Side-chain replacements in a minibinder against Staphylococcus massiliensis VraC

The starting design is a helical minibinder of 74 residues that lays its first two helices against the VraC protein of Staphylococcus massiliensis. All structures and binding effects described here come from computation, and none is an experimental measurement.

Target sequence: MIEGAFSKEEVEAYTSIFGLDDRDGVPPLYLASVWPKFKMFQPFHRAEILLLKTSVSVHDILEVHTSYRFQLTHIRTKVLRGSIYYTFKLSVFKQSTLIVEVTQTFVQSEVSHEIFS

Starting design: MTEEEKEKYRKKAEKRLKKAVKYVKKKAKKMTEEEKEKYAPKVRMLFKTFIYAVRNKLGGDFRYKPPFKDLFGN

Structure prediction before any mutation:
Amino acid sequence: MIEGAFSKEEVEAYTSIFGLDDRDGVPPLYLASVWPKFKMFQPFHRAEILLLKTSVSVHDILEVHTSYRFQLTHIRTKVLRGSIYYTFKLSVFKQSTLIVEVTQTFVQSEVSHEIFS
Amino acid sequence: MTEEEKEKYRKKAEKRLKKAVKYVKKKAKKMTEEEKEKYAPKVRMLFKTFIYAVRNKLGGDFRYKPPFKDLFGN
């Protein structure tokens, strides 16, 4: 689990470039920026991976300059026909309250699997 | 979405991706190799997630390969 906050400057740079639908606060898709901070996710930094599925559950608005706790959980890994499927869940807490969850499934070839072994 | 709405959305997304590549390229030029190593994973995740969102909105008919080798050397 890590703690962090989103700066207004970084969020505004992101939304000015990628924002297709403006929203109040930090866009939940910007949570993608948090994943590389986890040691568990380091093997994916340079891996050839494809994002297959994203599921987002939002209970409250993410605000800039607000401290959150982030938890990354490995849900499952499946091997099927030369591909490896990884499912991870990012949970975002304001104090002890869960406010956002993002579940993502990535795929890579078994040739790339050596990055994790 | 109608086909006209999908085409408008696709063009808007492609414009945003082009703008994003330009911004990242400009920013990365000013960085040391150590700074790039910390920056690149964040950028890759932001691109992948945006591309997924666009592809999902367009019903799977969207292809884009970010030029990460040109941007970060790997």

Binder helix 1 runs along target Ser16 to Leu20. On helix 2, binder Met45, Leu46, Thr49 and Phe50 cover a largely nonpolar surface that includes target Tyr14, Phe18, Leu29, Tyr30, Trp35 and Pro36. Binder Lys42 forms a salt bridge with target Glu10, and binder Tyr52 lies along the target strand from Leu51 to Thr54. Every replacement is made in the binder, and each variant is built on and compared with the current lead, initially the starting design.

Variant 1. L46F with N74A is predicted to destabilize the complex. Binder Phe46 keeps the leucine's contacts with target Tyr14, Tyr30 and Ser33 and adds Phe18 and Ala32, while Ala74 gives up a faint contact with target Arg46. Binder Lys19 and Lys42 lose hydrogen bonds. The ring may crowd the site, though the two replacements cannot be separated.

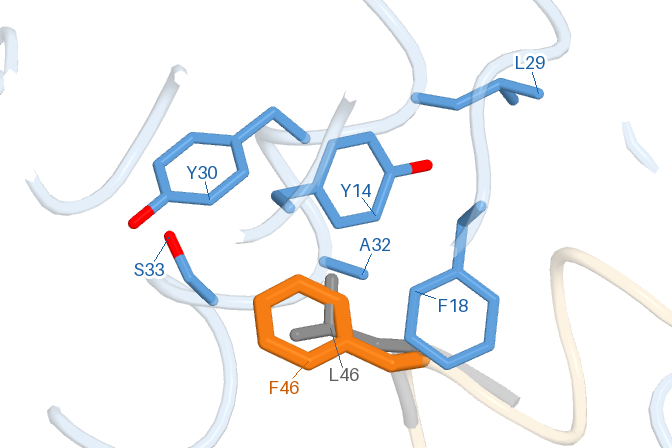
L46F near target Tyr14, Phe18, Tyr30 and Ser33, with the old side chain gray, the new one orange and target residues blue. Dashes in these pictures mark polar contacts in a single prediction; the description keeps to bonds found in a majority of the models.

Variant 2. P41F with R55V leaves predicted affinity about the same. Binder Phe41 extends the proline's packing on target Pro36 and His45 to Phe41, Gln42 and Phe44. Binder Val55 cannot make the arginine's hydrogen bond to the target Leu51 backbone, so gain and loss may cancel.

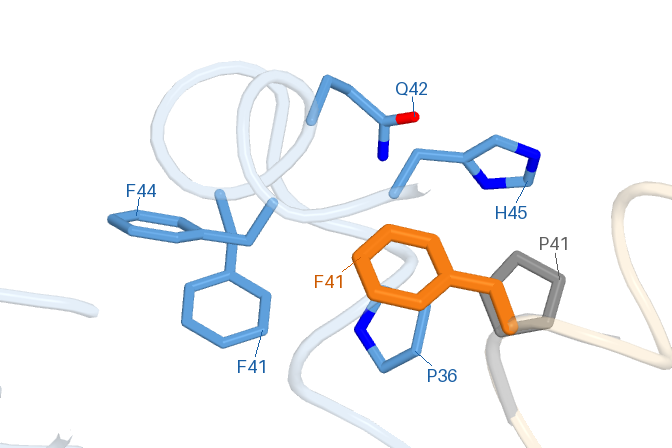
P41F with target Pro36, Phe41, Gln42, Phe44 and His45.

Variant 3. E3K with E14I has no appreciable predicted effect. Both positions lie in binder helix 1, and neither makes steady contact with the target before or after, which probably explains the result.

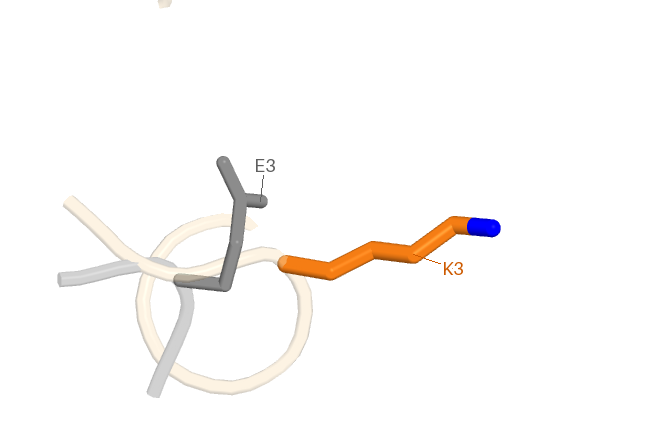
E3K, with no target residue near enough to be drawn.

Variant 4. With K48P and Y52L, predicted affinity is essentially unchanged. Binder Pro48 packs on target Leu51 instead of Ile49, and Leu52 covers the same strand residues as the tyrosine. Hydrogen bonds from binder positions 44, 48, 52 and 55 to the target backbone disappear, suggesting that this edge depends little on them.

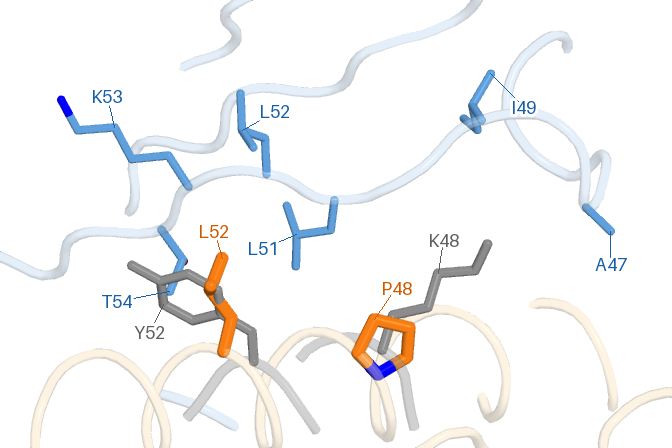
Y52L and K48P beside target Ile49 and Leu51 to Thr54.

Variant 5. L46T is predicted to destabilize the complex. Binder Leu46 packs on target Tyr14, Tyr30 and Ser33, whereas the threonine variant cannot be placed reliably on the target. A shorter, more polar side chain plausibly fills this aromatic site poorly.

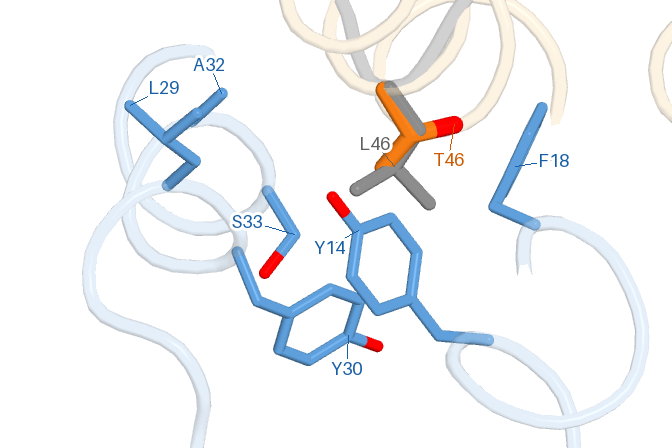
L46T with target Tyr14, Phe18, Leu29, Tyr30, Ala32 and Ser33.

Variant 6. K19H makes little difference to predicted affinity. Binder Lys19 hydrogen-bonds to the target Ser16 backbone, while the shorter histidine makes no lasting contact. That bond appears dispensable.

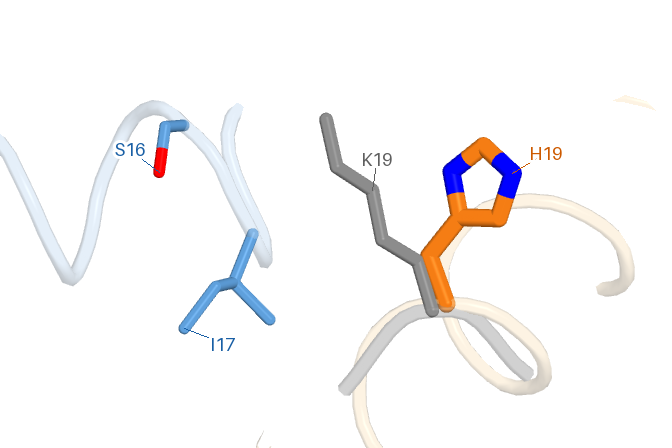
K19H beside target Ser16 and Ile17.

Variant 7. With F50Y, predicted affinity rises, and this variant becomes the current lead. Binder Tyr50 stays on target Phe18 but leaves Leu20. Helix 1 contacts also change: binder Tyr9 and Lys12 leave target Leu20, binder Arg16 trades its bond to target Ser16 for packing on Phe18, and binder Tyr23 reaches target Ala13. The added hydroxyl shows no target partner, so the benefit may come from this repacking.

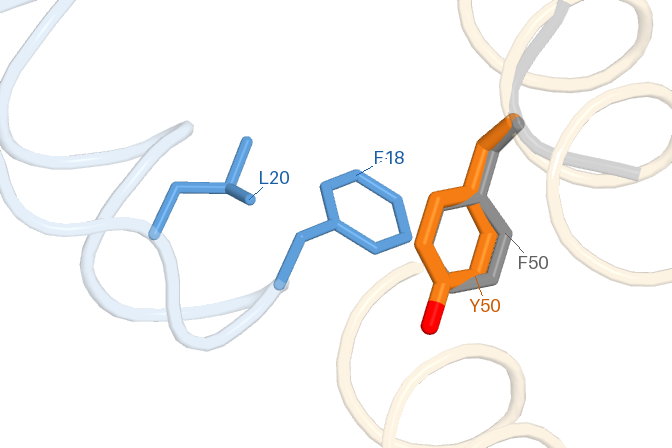
F50Y with target Phe18 and Leu20.

Variant 8. Y52K is predicted to be neutral. Binder Lys52 still packs on target Leu51 and Leu52, loses Lys53 and Thr54, and bonds to the backbone of Leu52 instead of Thr54. A strand edge offers backbone partners to polar groups, and the lysine's aliphatic stem may partly substitute for the ring.

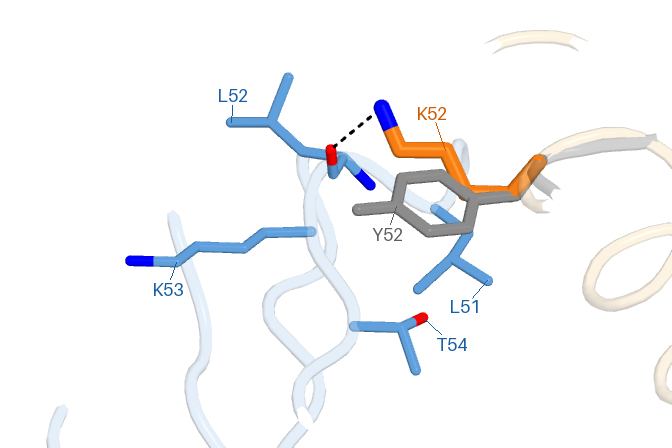
Y52K along target Leu51 to Thr54.

Variant 9. R16F with Y23F is predicted to destabilize the complex severely. In the current lead, binder Arg16 rests on target Phe18, and binder Tyr23 on target Ala13 and Ile17. The variant has no dependable pose, so contacts cannot explain the loss or assign it to either replacement.

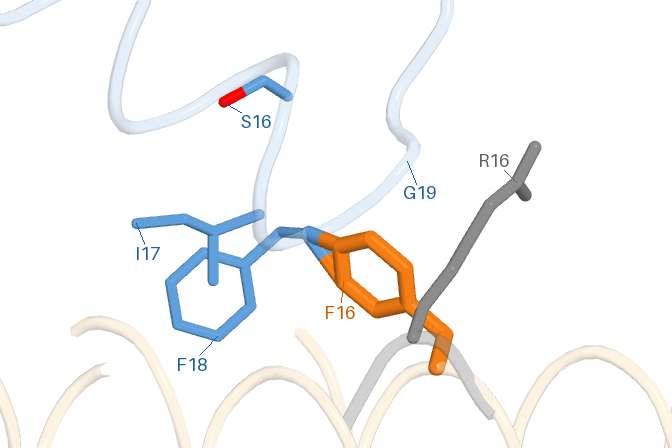
R16F beside target Ser16, Ile17, Phe18 and Gly19.

Variant 10. Predicted affinity falls sharply with R16K and L46A. Binder Lys16 bonds to the target Phe18 backbone instead of packing on that residue, and Ala46 touches target Tyr14 and Phe18 but loses Tyr30 and Ser33. The binder shifts, pulling its Pro41 off target Pro36 and His45. An underfilled site at position 46 would fit variant 5, although R16K may contribute.

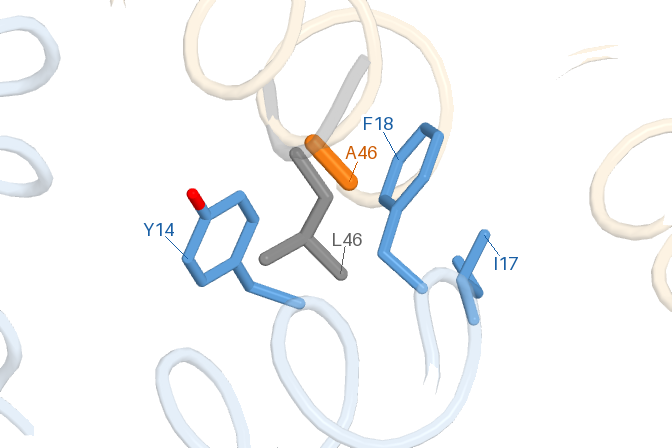
L46A with target Tyr14, Ile17 and Phe18, the earlier binder superposed on the variant's pose.

Variant 11. K42E leaves predicted affinity about level. Binder Lys42 pairs with target Glu10, whereas Glu42 pairs with target Lys37, keeps the packing on Ser33 and adds Pro36. With a partner of each sign in reach, the position seems to accept either charge.

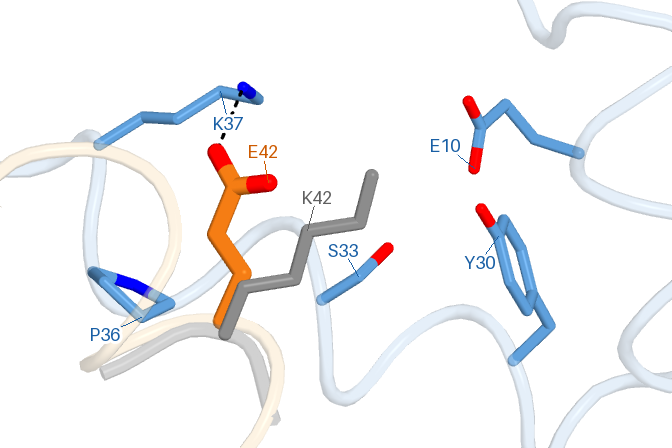
K42E with target Glu10, Ser33, Pro36 and Lys37.

Variant 12. K42E combined with Y50H lowers predicted affinity. Binder Glu42 again pairs with target Lys37, and His50 still touches target Phe18, but binder Arg16 no longer does. Since K42E alone is neutral, Y50H is the likelier cause, perhaps because its smaller, more polar ring covers Phe18 less well.

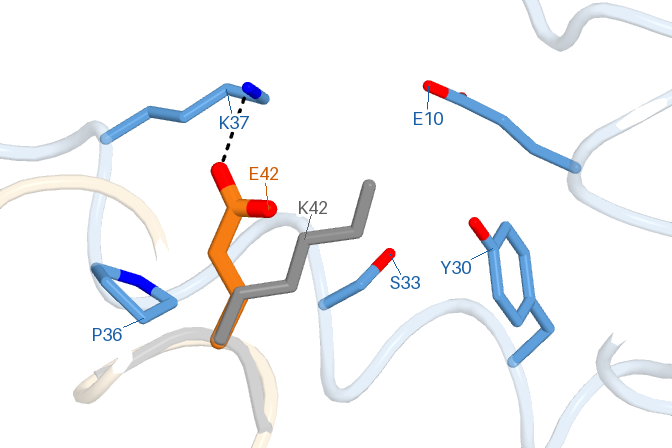
K42E amid target Glu10, Tyr30, Ser33, Pro36 and Lys37.

Variant 13. L46R with K48Q is predicted to be strongly destabilizing. The replacements remove the binder leucine from between target Tyr14 and Tyr30 and the binder lysine from target Ile49, and no trustworthy pose emerges. Burying a charge at position 46 is a plausible cause, though K48Q is not tested alone.

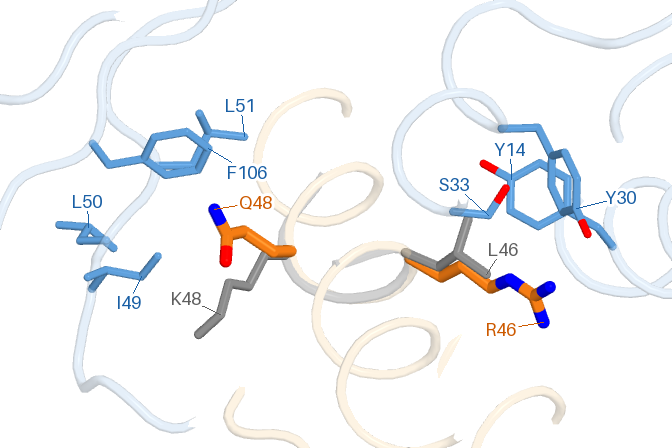
L46R and K48Q, superposed on the earlier design's pose, near target Tyr14, Tyr30, Ser33 and Ile49.

Variant 14. With K42F, predicted affinity falls steeply. Binder Phe42 packs on target Ser33, Pro36 and Lys37 but cannot form the salt bridge to Glu10, and binder Arg55 loses its bond to target Leu51. Given that lysine and glutamate both serve, a bulky, uncharged ring seems ill suited to this polar rim.

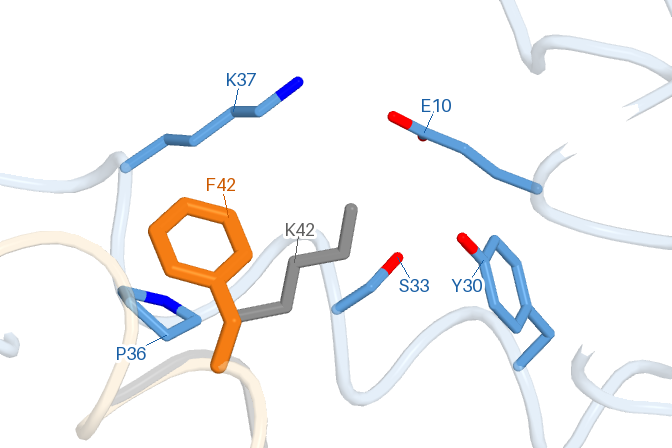
K42F with target Glu10, Ser33, Pro36 and Lys37.

Variant 15. M45Q is predicted to destabilize the complex. Binder Gln45 retains the methionine's contacts with target Ala32, Pro36 and Phe41 but loses Trp35 and Phe106. A polar amide is probably a poor match for this aromatic pocket, and a new bond from binder Lys48 to the target Arg46 backbone does not compensate.

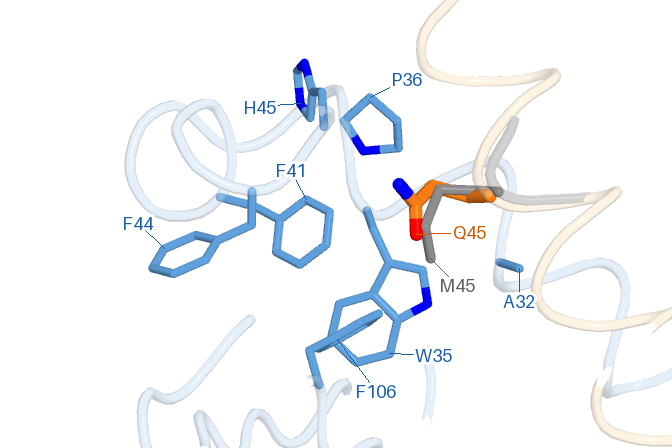
M45Q with target Ala32, Trp35, Pro36, Phe41 and Phe106.

Variant 16. A20G is predicted to stabilize the complex and joins F50Y in the current lead. Binder Ala20 packs on target Phe18, whereas Gly20 only grazes target Ile17, and binder Phe47 now reaches Phe18. Glycine usually costs helix stability, but removing the methyl group may let the two aromatic rings meet.

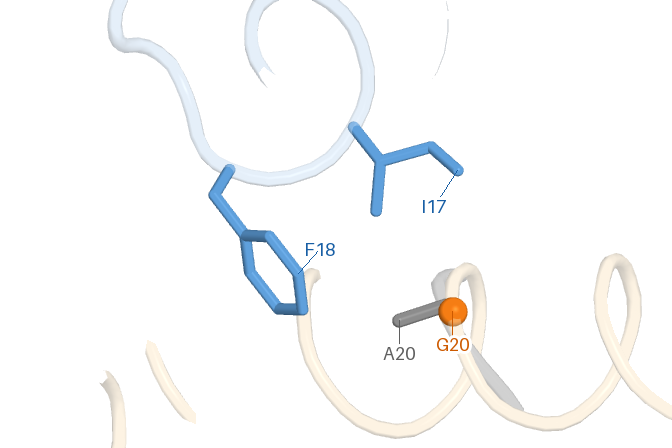
A20G beside target Ile17 and Phe18.

Variant 17. Y52I barely moves predicted affinity. Binder Ile52 packs on target Leu51 to Lys53 but loses the packing and hydrogen bond at Thr54. Nearby, binder Lys48 and Thr49 gain hydrogen bonds to target Ile49 and Gln104, while binder Arg55 loses its bond to target Leu51. The strand edge again appears tolerant.

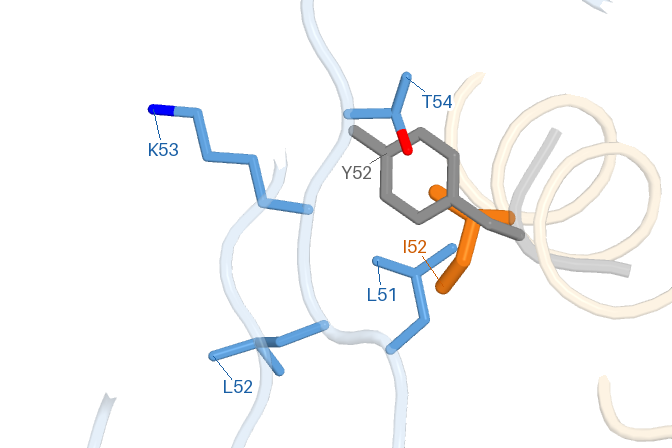
Y52I along target Leu51 to Thr54.

Variant 18. Predicted affinity holds steady with K69D. Binder Lys69, in helix 3, has no persistent target contact, whereas Asp69 sits near the like-charged target Glu48, and binder Asn74 leaves target Arg46. Solvent may screen the repulsion at this peripheral site.

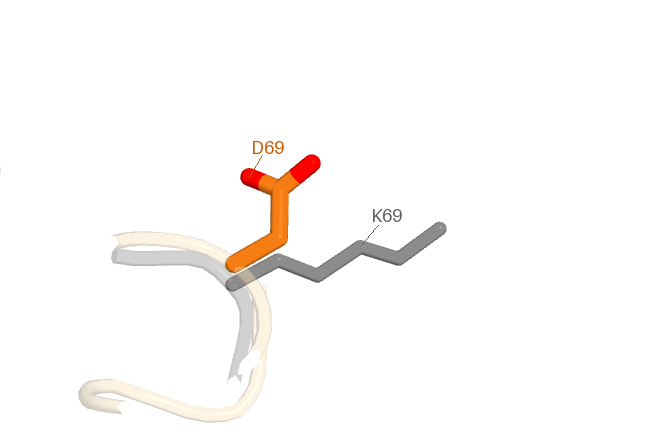
K69D, with no target residue within drawing range.

Variant 19. L17M with A53L raises predicted affinity, and both enter the current lead. Binder Met17 only brushes target Phe18, on which the leucine packs. Binder Leu53 keeps the alanine's contact with target Leu29 and extends to Leu20, and binder Thr49 gains a hydrogen bond to target Tyr14. Fuller packing on the target leucines is a reasonable explanation, but neither replacement is isolated.

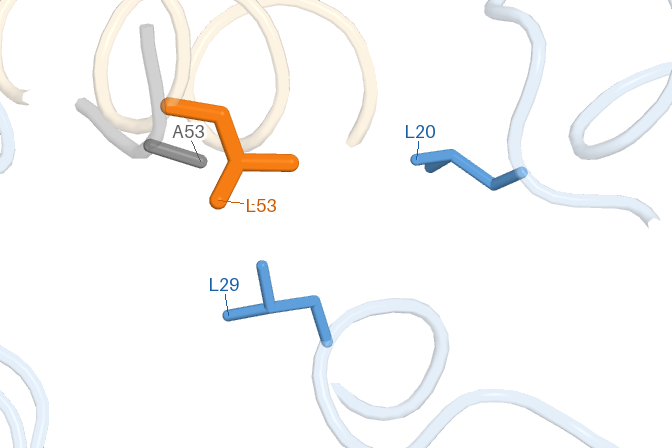
A53L with target Leu20 and Leu29.

Variant 19 is the best design overall. It carries L17M, A20G, F50Y and A53L, its pose is modelled with confidence, and its predicted affinity is far above that of the starting design.

Final design: MTEEEKEKYRKKAEKRMKKGVKYVKKKAKKMTEEEKEKYAPKVRMLFKTYIYLVRNKLGGDFRYKPPFKDLFGN

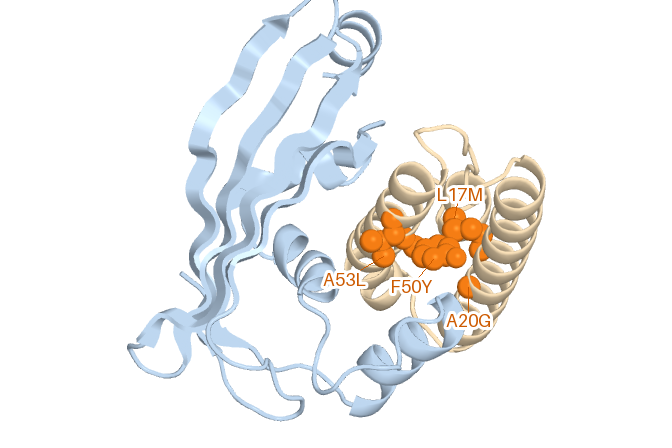
The final complex, with the target pale blue, the binder pale orange and side chains that differ from the start as orange spheres.

Against VraC, the predictions favor a well-fitted nonpolar center on binder helix 2: methionine at 45 for the pocket formed by target Trp35, Phe41 and Phe106, and leucine at 46 against target Tyr14 and Tyr30. Polar replacements at either position are best avoided, and every variant altering Leu46, whether to a larger or a smaller residue, fares worse. Around target Phe18, they favor tyrosine at binder position 50 over phenylalanine or, probably, histidine, and glycine at 20, which seems to leave room for binder Phe47. Leucine at 53, reaching target Leu20 and Leu29, is favored in combination with binder Met17.

At the rim, the predictions favor either lysine or glutamate at binder position 42, with phenylalanine to be avoided, and argue against changing binder Arg16 and Tyr23 together to phenylalanine. Binder position 52 accepts aromatic, aliphatic or basic side chains along the target strand. Extra contacts alone do not ensure a predicted gain, and the peripheral hydrogen bonds to the target backbone appear to matter less than the fit of the center.